Substitutions in an antibody Fv directed at a bacterial Xre family transcriptional regulator

The site on this bacterial Xre family transcriptional regulator confronts a binder with both kinds of charge. Three consecutive glutamates open one helix, while a helix near the C terminus mixes lysines with acidic and hydrophobic side chains.

Target sequence: MSNHNIAFGSFIEKRRKAKQLSMRKMAKLLGITPAYLSDIEKGRRYAPDKEKLFEISRILVLSEEERDEMFDLAGQTKGEIPPDLQEYIINKDIVKIALRIANKNNASDKDWEVFIKNLMKNQ

Starting Fv: VH: QVQLQESGPGLVKPSQTLSLTCSFSGFSLTTSKIGLGWIRQPSGKGLEWLAHIWASDGEQYNPSLKSRLTISKDTSKNQVSLKITSVTAADTAVYFCARILSTYRGRLSWGQGTLVTVSS VL: DIQMTQSTSSLSASVGDRVTITCRASQSIYSMLNWYQQKPGKAVKLLIYWADDLESGVPSRFSGSGSGTDYTLTISSLQQEDFATYFCQQGKKWSITFGQGTKLEIK

Here is the predicted structure of the unmutated complex.
Amino acid sequence: MSNHNIAFGSFIEKRRKAKQLSMRKMAKLLGITPAYLSDIEKGRRYAPDKEKLFEISRILVLSEEERDEMFDLAGQTKGEIPPDLQEYIINKDIVKIALRIANKNNASDKDWEVFIKNLMKNQ
Amino acid sequence: QVQLQESGPGLVKPSQTLSLTCSFSGFSLTTSKIGLGWIRQPSGKGLEWLAHIWASDGEQYNPSLKSRLTISKDTSKNQVSLKITSVTAADTAVYFCARILSTYRGRLSWGQGTLVTVSS
Amino acid sequence: DIQMTQSTSSLSASVGDRVTITCRASQSIYSMLNWYQQKPGKAVKLLIYWADDLESGVPSRFSGSGSGTDYTLTISSLQQEDFATYFCQQGKKWSITFGQGTKLEIK
């Protein structure tokens, strides 16, 4: 089993136990079997689909940053872009253009830091 | 303008529960990117983050203290509260309320602080 | 968790001196670093955010620099009111961590 599956599963298990939810109770809330949830937590399966990940976030009452971390870990289990970012990218041509330009021009960490600061200046 | 005011008991006996309240004004705790939290500083020592709560109800706690901490909010009163159970002399500190902006990745605006002494 | 280290706990300096205070993160924080000033009896004051952006109302003698894991606060010509304790704070992770502080004292 991969280190990525273990990392995702550990993230879920730790937060389930912190909410004092049994595996059976959480599996029922998710509409899945306890065996399937056990396999996920033990790193024996890839992360579930995007819809289940949103349900997990709701049930575990994840903060915005914890939710971002969960989606990052989930993407890593499949070697894919985090599921929440996939939808954002698919529906926005300008983002795809930006990513292709950044890749072609070997955009540095500093280039991305400046971009982030510009997006946040209106907050 | 943003204002944060801490209110606490001043003196607490060991083994009791310490309760702190932060009253805030100049912003609303209904925007998902704003949080309020607590930082403490024992005399002559560094800063220690305790907990924060987001407008979205997400709660985060310092792992070393998590079993003793409870943070809550009352948006109708513009207040955020912290409880620390089973206090000892090690909990003697100045306690600061702080506003955190997630879009600035933890940029803090601080209250004045309130001293809490744990002594028999 | 990201550990923040300020290797110097205190500095002695005179009015007019150029002073540098350093801060190291245990991993890259992509300039998500804030500097604060603390004086006894006063509210903690934000000086610098995003490693090098000066907060409104902070004197231009304060500046920040650095990238990756290594960051610096500089005071170009020290004033009497600048004797204080200075803390760095990382903003990359939601679990907030601070440097231990550097106390700037009169020589």

The structures and outcomes described here reflect a computational view of the interface, and none is a laboratory measurement. Binder residues are marked HC (heavy chain) or LC (light chain), unmarked residues belong to the target, and numbering is sequential along each chain.

In the starting complex, LC W50 lies against I116, K117 and M120, and LC D52 and LC D53 form salt bridges with K117. LC Y30 rests on D109 and E113, LC S31 hydrogen-bonds to E113, LC W94 meets E65, and HC Q60 touches S63. Each mutant is made from and compared with the working design, the best one so far.

1. Following HC Y104D + LC Y30K, the complex shows severely impaired predicted binding. Beforehand, HC Y104 only grazes M120 and K121, while the LC Y30 ring covers D109 and E113. The mutant cannot be placed reliably on the target, so contacts do not reveal which lost tyrosine matters. The starting Fv remains the working design.

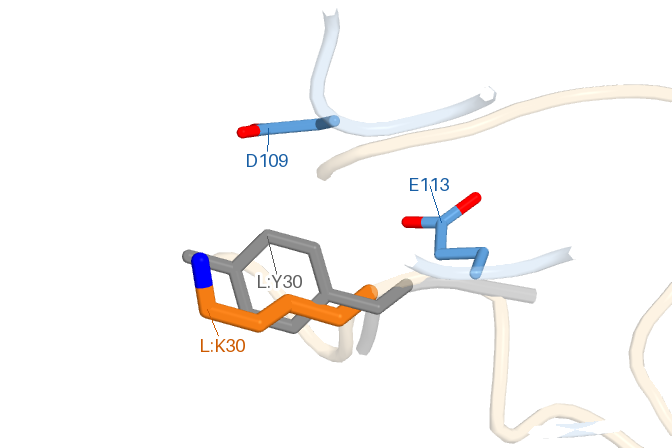
LC Y30K is shown with the old side chain in gray, the new one in orange, and target D109 and E113 in blue. Dashes in these pictures mark polar contacts in a single prediction; a bond that most other predictions lack is treated as absent in the text.

2. LC W94E is predicted to bind more strongly than the working design. Like tryptophan, this CDR-L3 glutamate lies against E65 and bonds to it through its own backbone, but it adds hydrogen bonds to S63 and the backbone of E64 and E65. Exposed amides at the start of a helix suit a carboxylate, which may outweigh repulsion from the E65 side chain. The pose shifts, LC K93 gains a salt bridge with E65, and LC Y30 leaves D109. The substitution is carried forward.

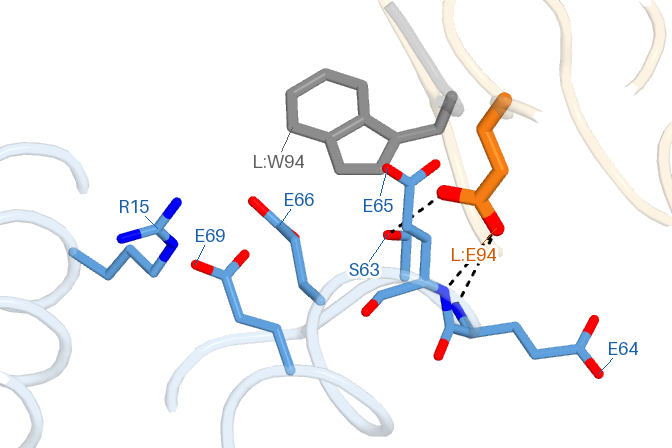
LC W94E is shown among target residues including S63, E64, E65 and E66.

3. When HC S102G + LC K92R + LC E94W is introduced, predicted binding is weakened. HC G102 gives up a marginal contact with M120, and LC position 92 has no stable target partner with either side chain. Restoring tryptophan removes the glutamate's added hydrogen bonds, and the LC K93 salt bridge disappears. That reversal is the likeliest cause, although it is not isolated here. The mutant is set aside.

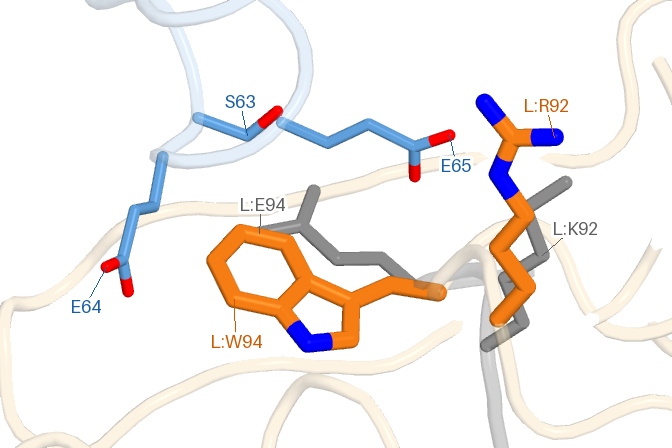
LC E94W and LC K92R appear with target S63, E64 and E65.

4. HC T103N + HC Y104R does essentially nothing to predicted binding. In CDR-H3, threonine brushes E64 and tyrosine sits against M120, whereas both replacements only skim M120 and Q123. LC Y30 regains D109, and LC K93 loses its salt bridge. These changes may offset one another or each count for little, and neither substitution is kept.

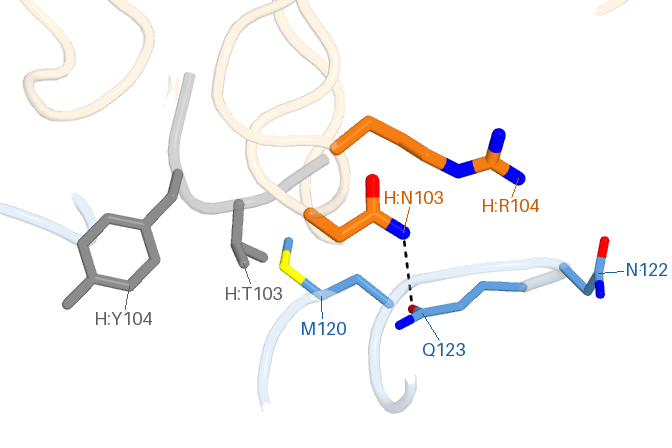
HC T103N + HC Y104R is shown near target M120, N122 and Q123, with the old binder superposed on the new pose.

5. Following HC S102L + LC D53L, the modelled complex shows about the same binding. The pose shifts, and HC position 102 trades a faint contact with M120 for one with E64. LC L53 loses the aspartate's salt bridges to K117 and K121 but lies along K117, so nonpolar contact with the lysine's hydrocarbon chain may compensate. The working design stands.

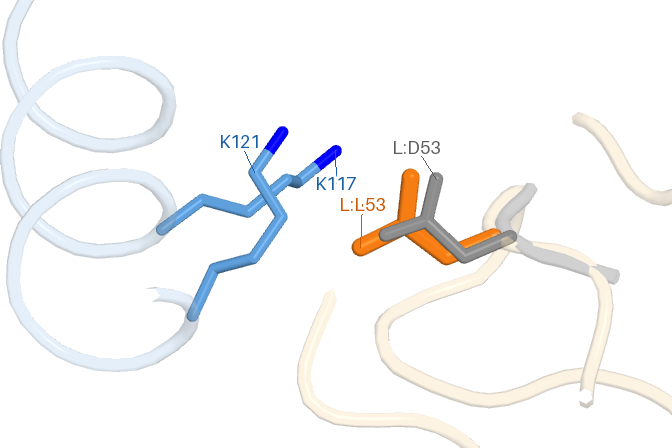
LC D53L is drawn beside target K117 and K121.

6. LC Y30K + LC W50D + LC E94K is computed to bind far more weakly than the working design. It removes the ring on E113, the indole on I116, K117 and M120, and the carboxylate at the helix start. No dependable pose emerges, and the loss cannot be apportioned. Each new charge opposes a nearby target charge, which suggests that charge matching alone cannot replace packing and hydrogen bonds. All three are discarded.

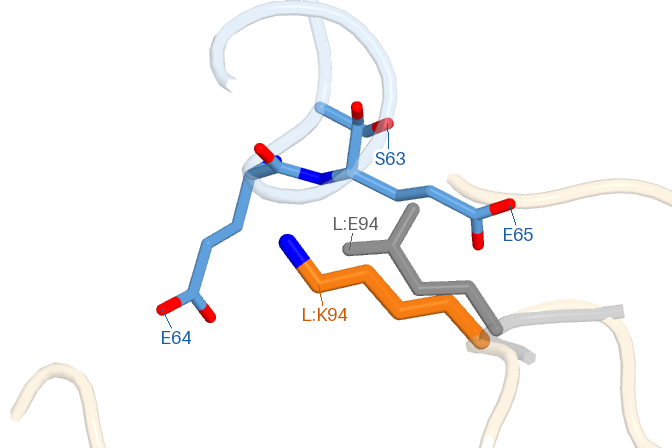
LC E94K is shown near target S63, E64 and E65, with the mutant superposed on the earlier design's pose.

7. When LC D52W + LC E94N is introduced, binding is predicted to weaken. LC W52 leans on K110 in place of the aspartate's salt bridge with K117. LC N94 still touches E65 but makes none of the glutamate's hydrogen bonds, consistent with a neutral, shorter side chain fitting less well. LC K93 also loses its salt bridge, while LC Y30 regains D109. Either substitution could be responsible, and neither is retained.

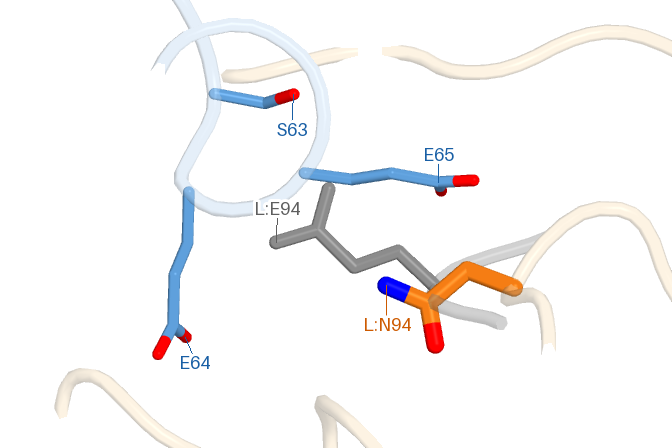
LC E94N appears with target S63, E64 and E65.

8. The effect of LC W50D + LC K93N + LC S95Y is to reduce predicted binding sharply. The working design has LC W50 on I116, K117 and M120, LC K93 paired with E65, and LC S95 without a lasting target contact. The mutant has no trustworthy pose. Both mutants containing LC W50D fare very poorly, plausibly because a small charged group cannot cover this hydrophobic patch, although neither tests it alone. The working design is unchanged.

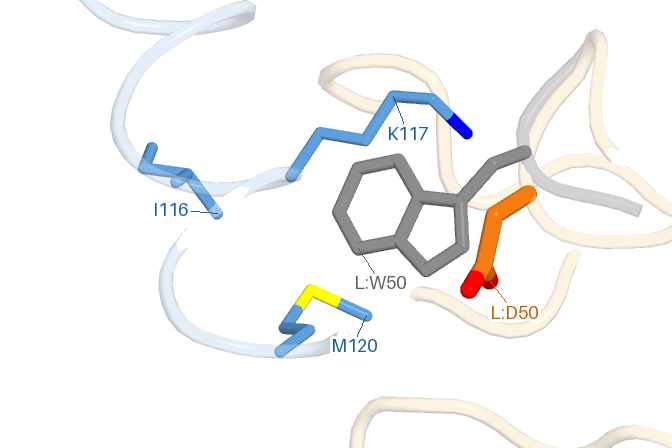
LC W50D is drawn with target I116, K117 and M120.

9. Following HC Q60I + LC K93R, the complex shows improved predicted binding. HC position 60 only grazes S63 as either residue. LC R93 preserves the salt bridge with E65 and also packs against that residue, as a broad guanidinium group readily can. The contacts point to arginine, but a contribution from isoleucine cannot be excluded. Both enter the working design.

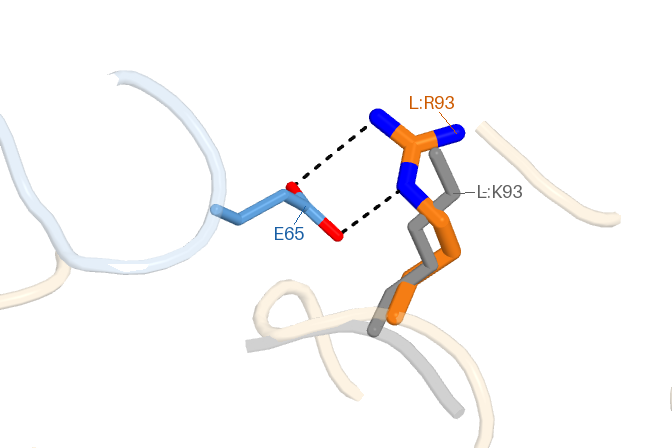
LC K93R is shown beside target E65.

10. HC S102R + HC T103N + HC Y104L is roughly equivalent to the working design in predicted binding. Glancing contacts with M120, E64 and D68 give way to a salt bridge from HC R102 to E64, with HC N103 against Q123 and HC L104 against K121. HC K33 also gains a hydrogen bond to the Q123 backbone. The added contacts do not explain the unchanged outcome, and the substitutions are dropped.

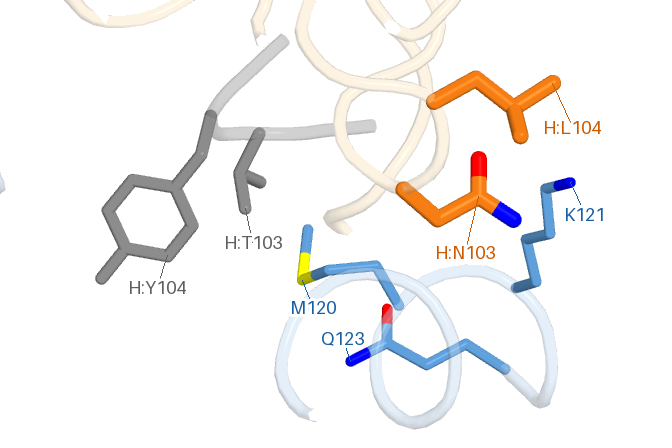
HC T103N and HC Y104L are shown near target M120, K121 and Q123, with the old binder superposed on the new pose.

11. When LC E94A is introduced, predicted binding is greatly weakened. The pose shifts, and alanine retains only the hydrogen bond from its own backbone to E65, losing the packing and the bonds to S63 and the target backbone. This single substitution isolates the glutamate side chain, whose interactions appear to be worth much more than the cost of its like-charged neighbor. LC E94 stays.

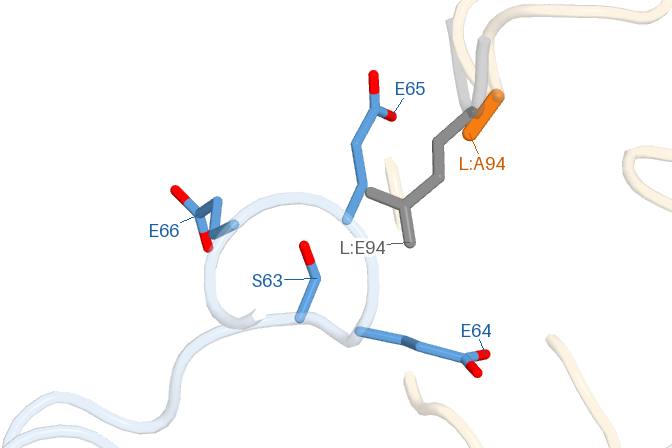
LC E94A appears with target S63, E64, E65 and E66.

12. LC Y30F + LC D53G + LC R93S greatly reduces computed binding relative to the working design. Phenylalanine scarcely reaches E113, whereas tyrosine covers both D109 and E113. Glycine forfeits the salt bridges to K117 and K121, and serine offers E65 a hydrogen bond in place of packing and charge pairing. LC W50 gains a backbone hydrogen bond to K117 and LC E94 settles against E64, apparently without making up the difference. The losses cannot be separated, and the mutant is rejected.

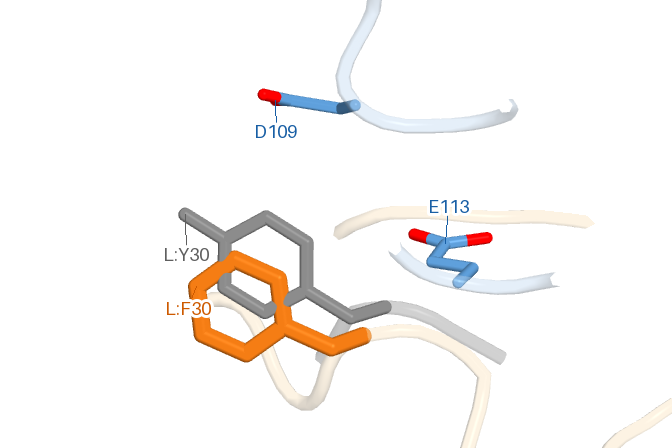
LC Y30F is drawn beside target D109 and E113.

13. Following HC G58M + HC S102R + LC D52E, the modelled complex shows improved binding. Methionine in CDR-H2 rests on S63, where glycine makes no persistent contact. HC R102 brushes M120, as serine does, and also E64. The longer acid at LC position 52 pairs with K110 instead of K117, while LC E94 loses its bond to the E64 backbone. The added packing or the relocated salt bridge may explain the gain, but neither is isolated. All three are carried forward.

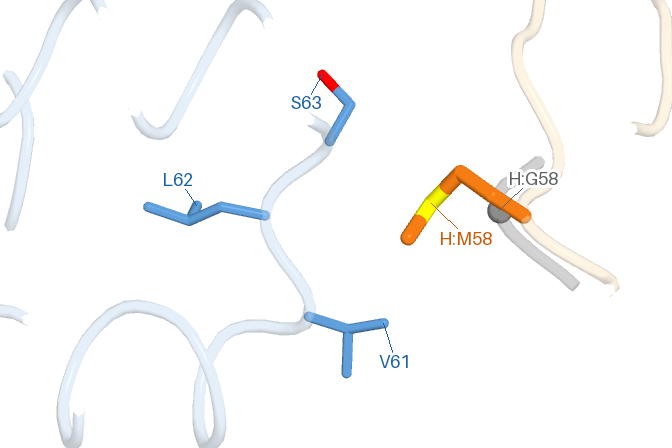
HC G58M is shown with target V61, L62 and S63.

14. HC S32G is predicted to bind about as well as the working design. Neither serine nor glycine at this CDR-H1 position engages the target consistently, which probably explains the indifference. The substitution is not adopted.

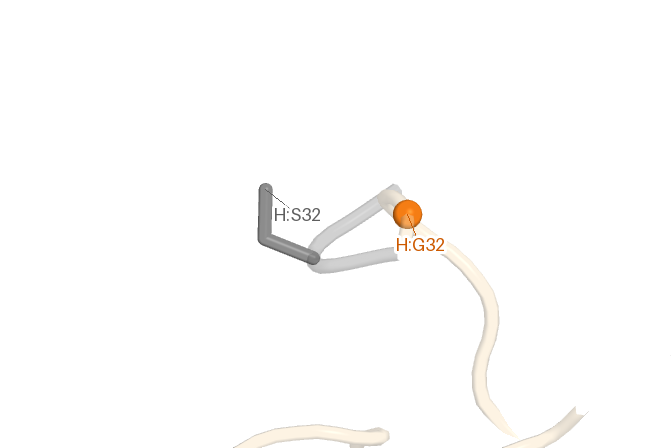
HC S32G is shown with no target residue near enough to be drawn.

The best design overall is mutant 13, which carries HC G58M + HC Q60I + HC S102R + LC D52E + LC K93R + LC W94E. It is predicted to bind far better than the starting Fv, with moderate confidence in the modelled interface.

Final Fv: VH: QVQLQESGPGLVKPSQTLSLTCSFSGFSLTTSKIGLGWIRQPSGKGLEWLAHIWASDMEIYNPSLKSRLTISKDTSKNQVSLKITSVTAADTAVYFCARILRTYRGRLSWGQGTLVTVSS VL: DIQMTQSTSSLSASVGDRVTITCRASQSIYSMLNWYQQKPGKAVKLLIYWAEDLESGVPSRFSGSGSGTDYTLTISSLQQEDFATYFCQQGKRESITFGQGTKLEIK

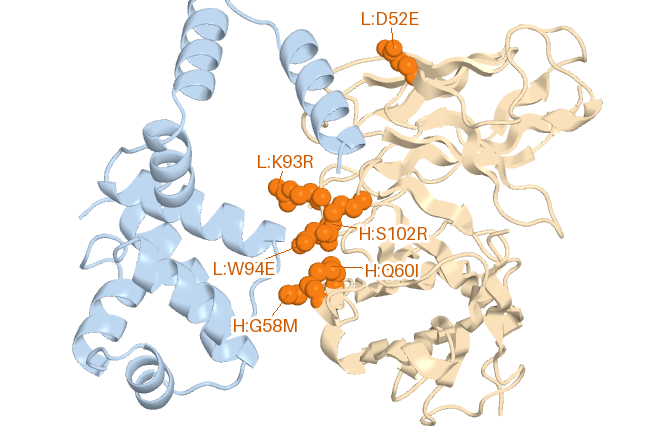
The whole final complex is shown with the target in pale blue, the binder in pale orange, and side chains that differ from the start as orange spheres.

The predictions favor a binder that holds both parts of this site mainly through its light chain. At the acidic helix start, the clearest preference is for glutamate at LC position 94, hydrogen-bonded to S63 despite the neighboring E65. Tryptophan and alanine both do worse there, as do combinations containing asparagine or lysine. Beside it, LC R93 supplies a long cationic partner for E65.

On the C-terminal helix, where the evidence comes from combined substitutions, the favored arrangement has a large aromatic, LC W50, over K117 and M120, and LC Y30 against E113. The acids LC E52 and LC D53 pair with K110 and K117, although leucine appears tolerable at LC position 53. HC M58 adds packing on S63, while CDR-H3 positions 102 to 104 accept varied side chains. The predictions argue against exchanging the light-chain aromatics for charged residues, trimming several contacting side chains together, or choosing a residue solely from the nearest target charge.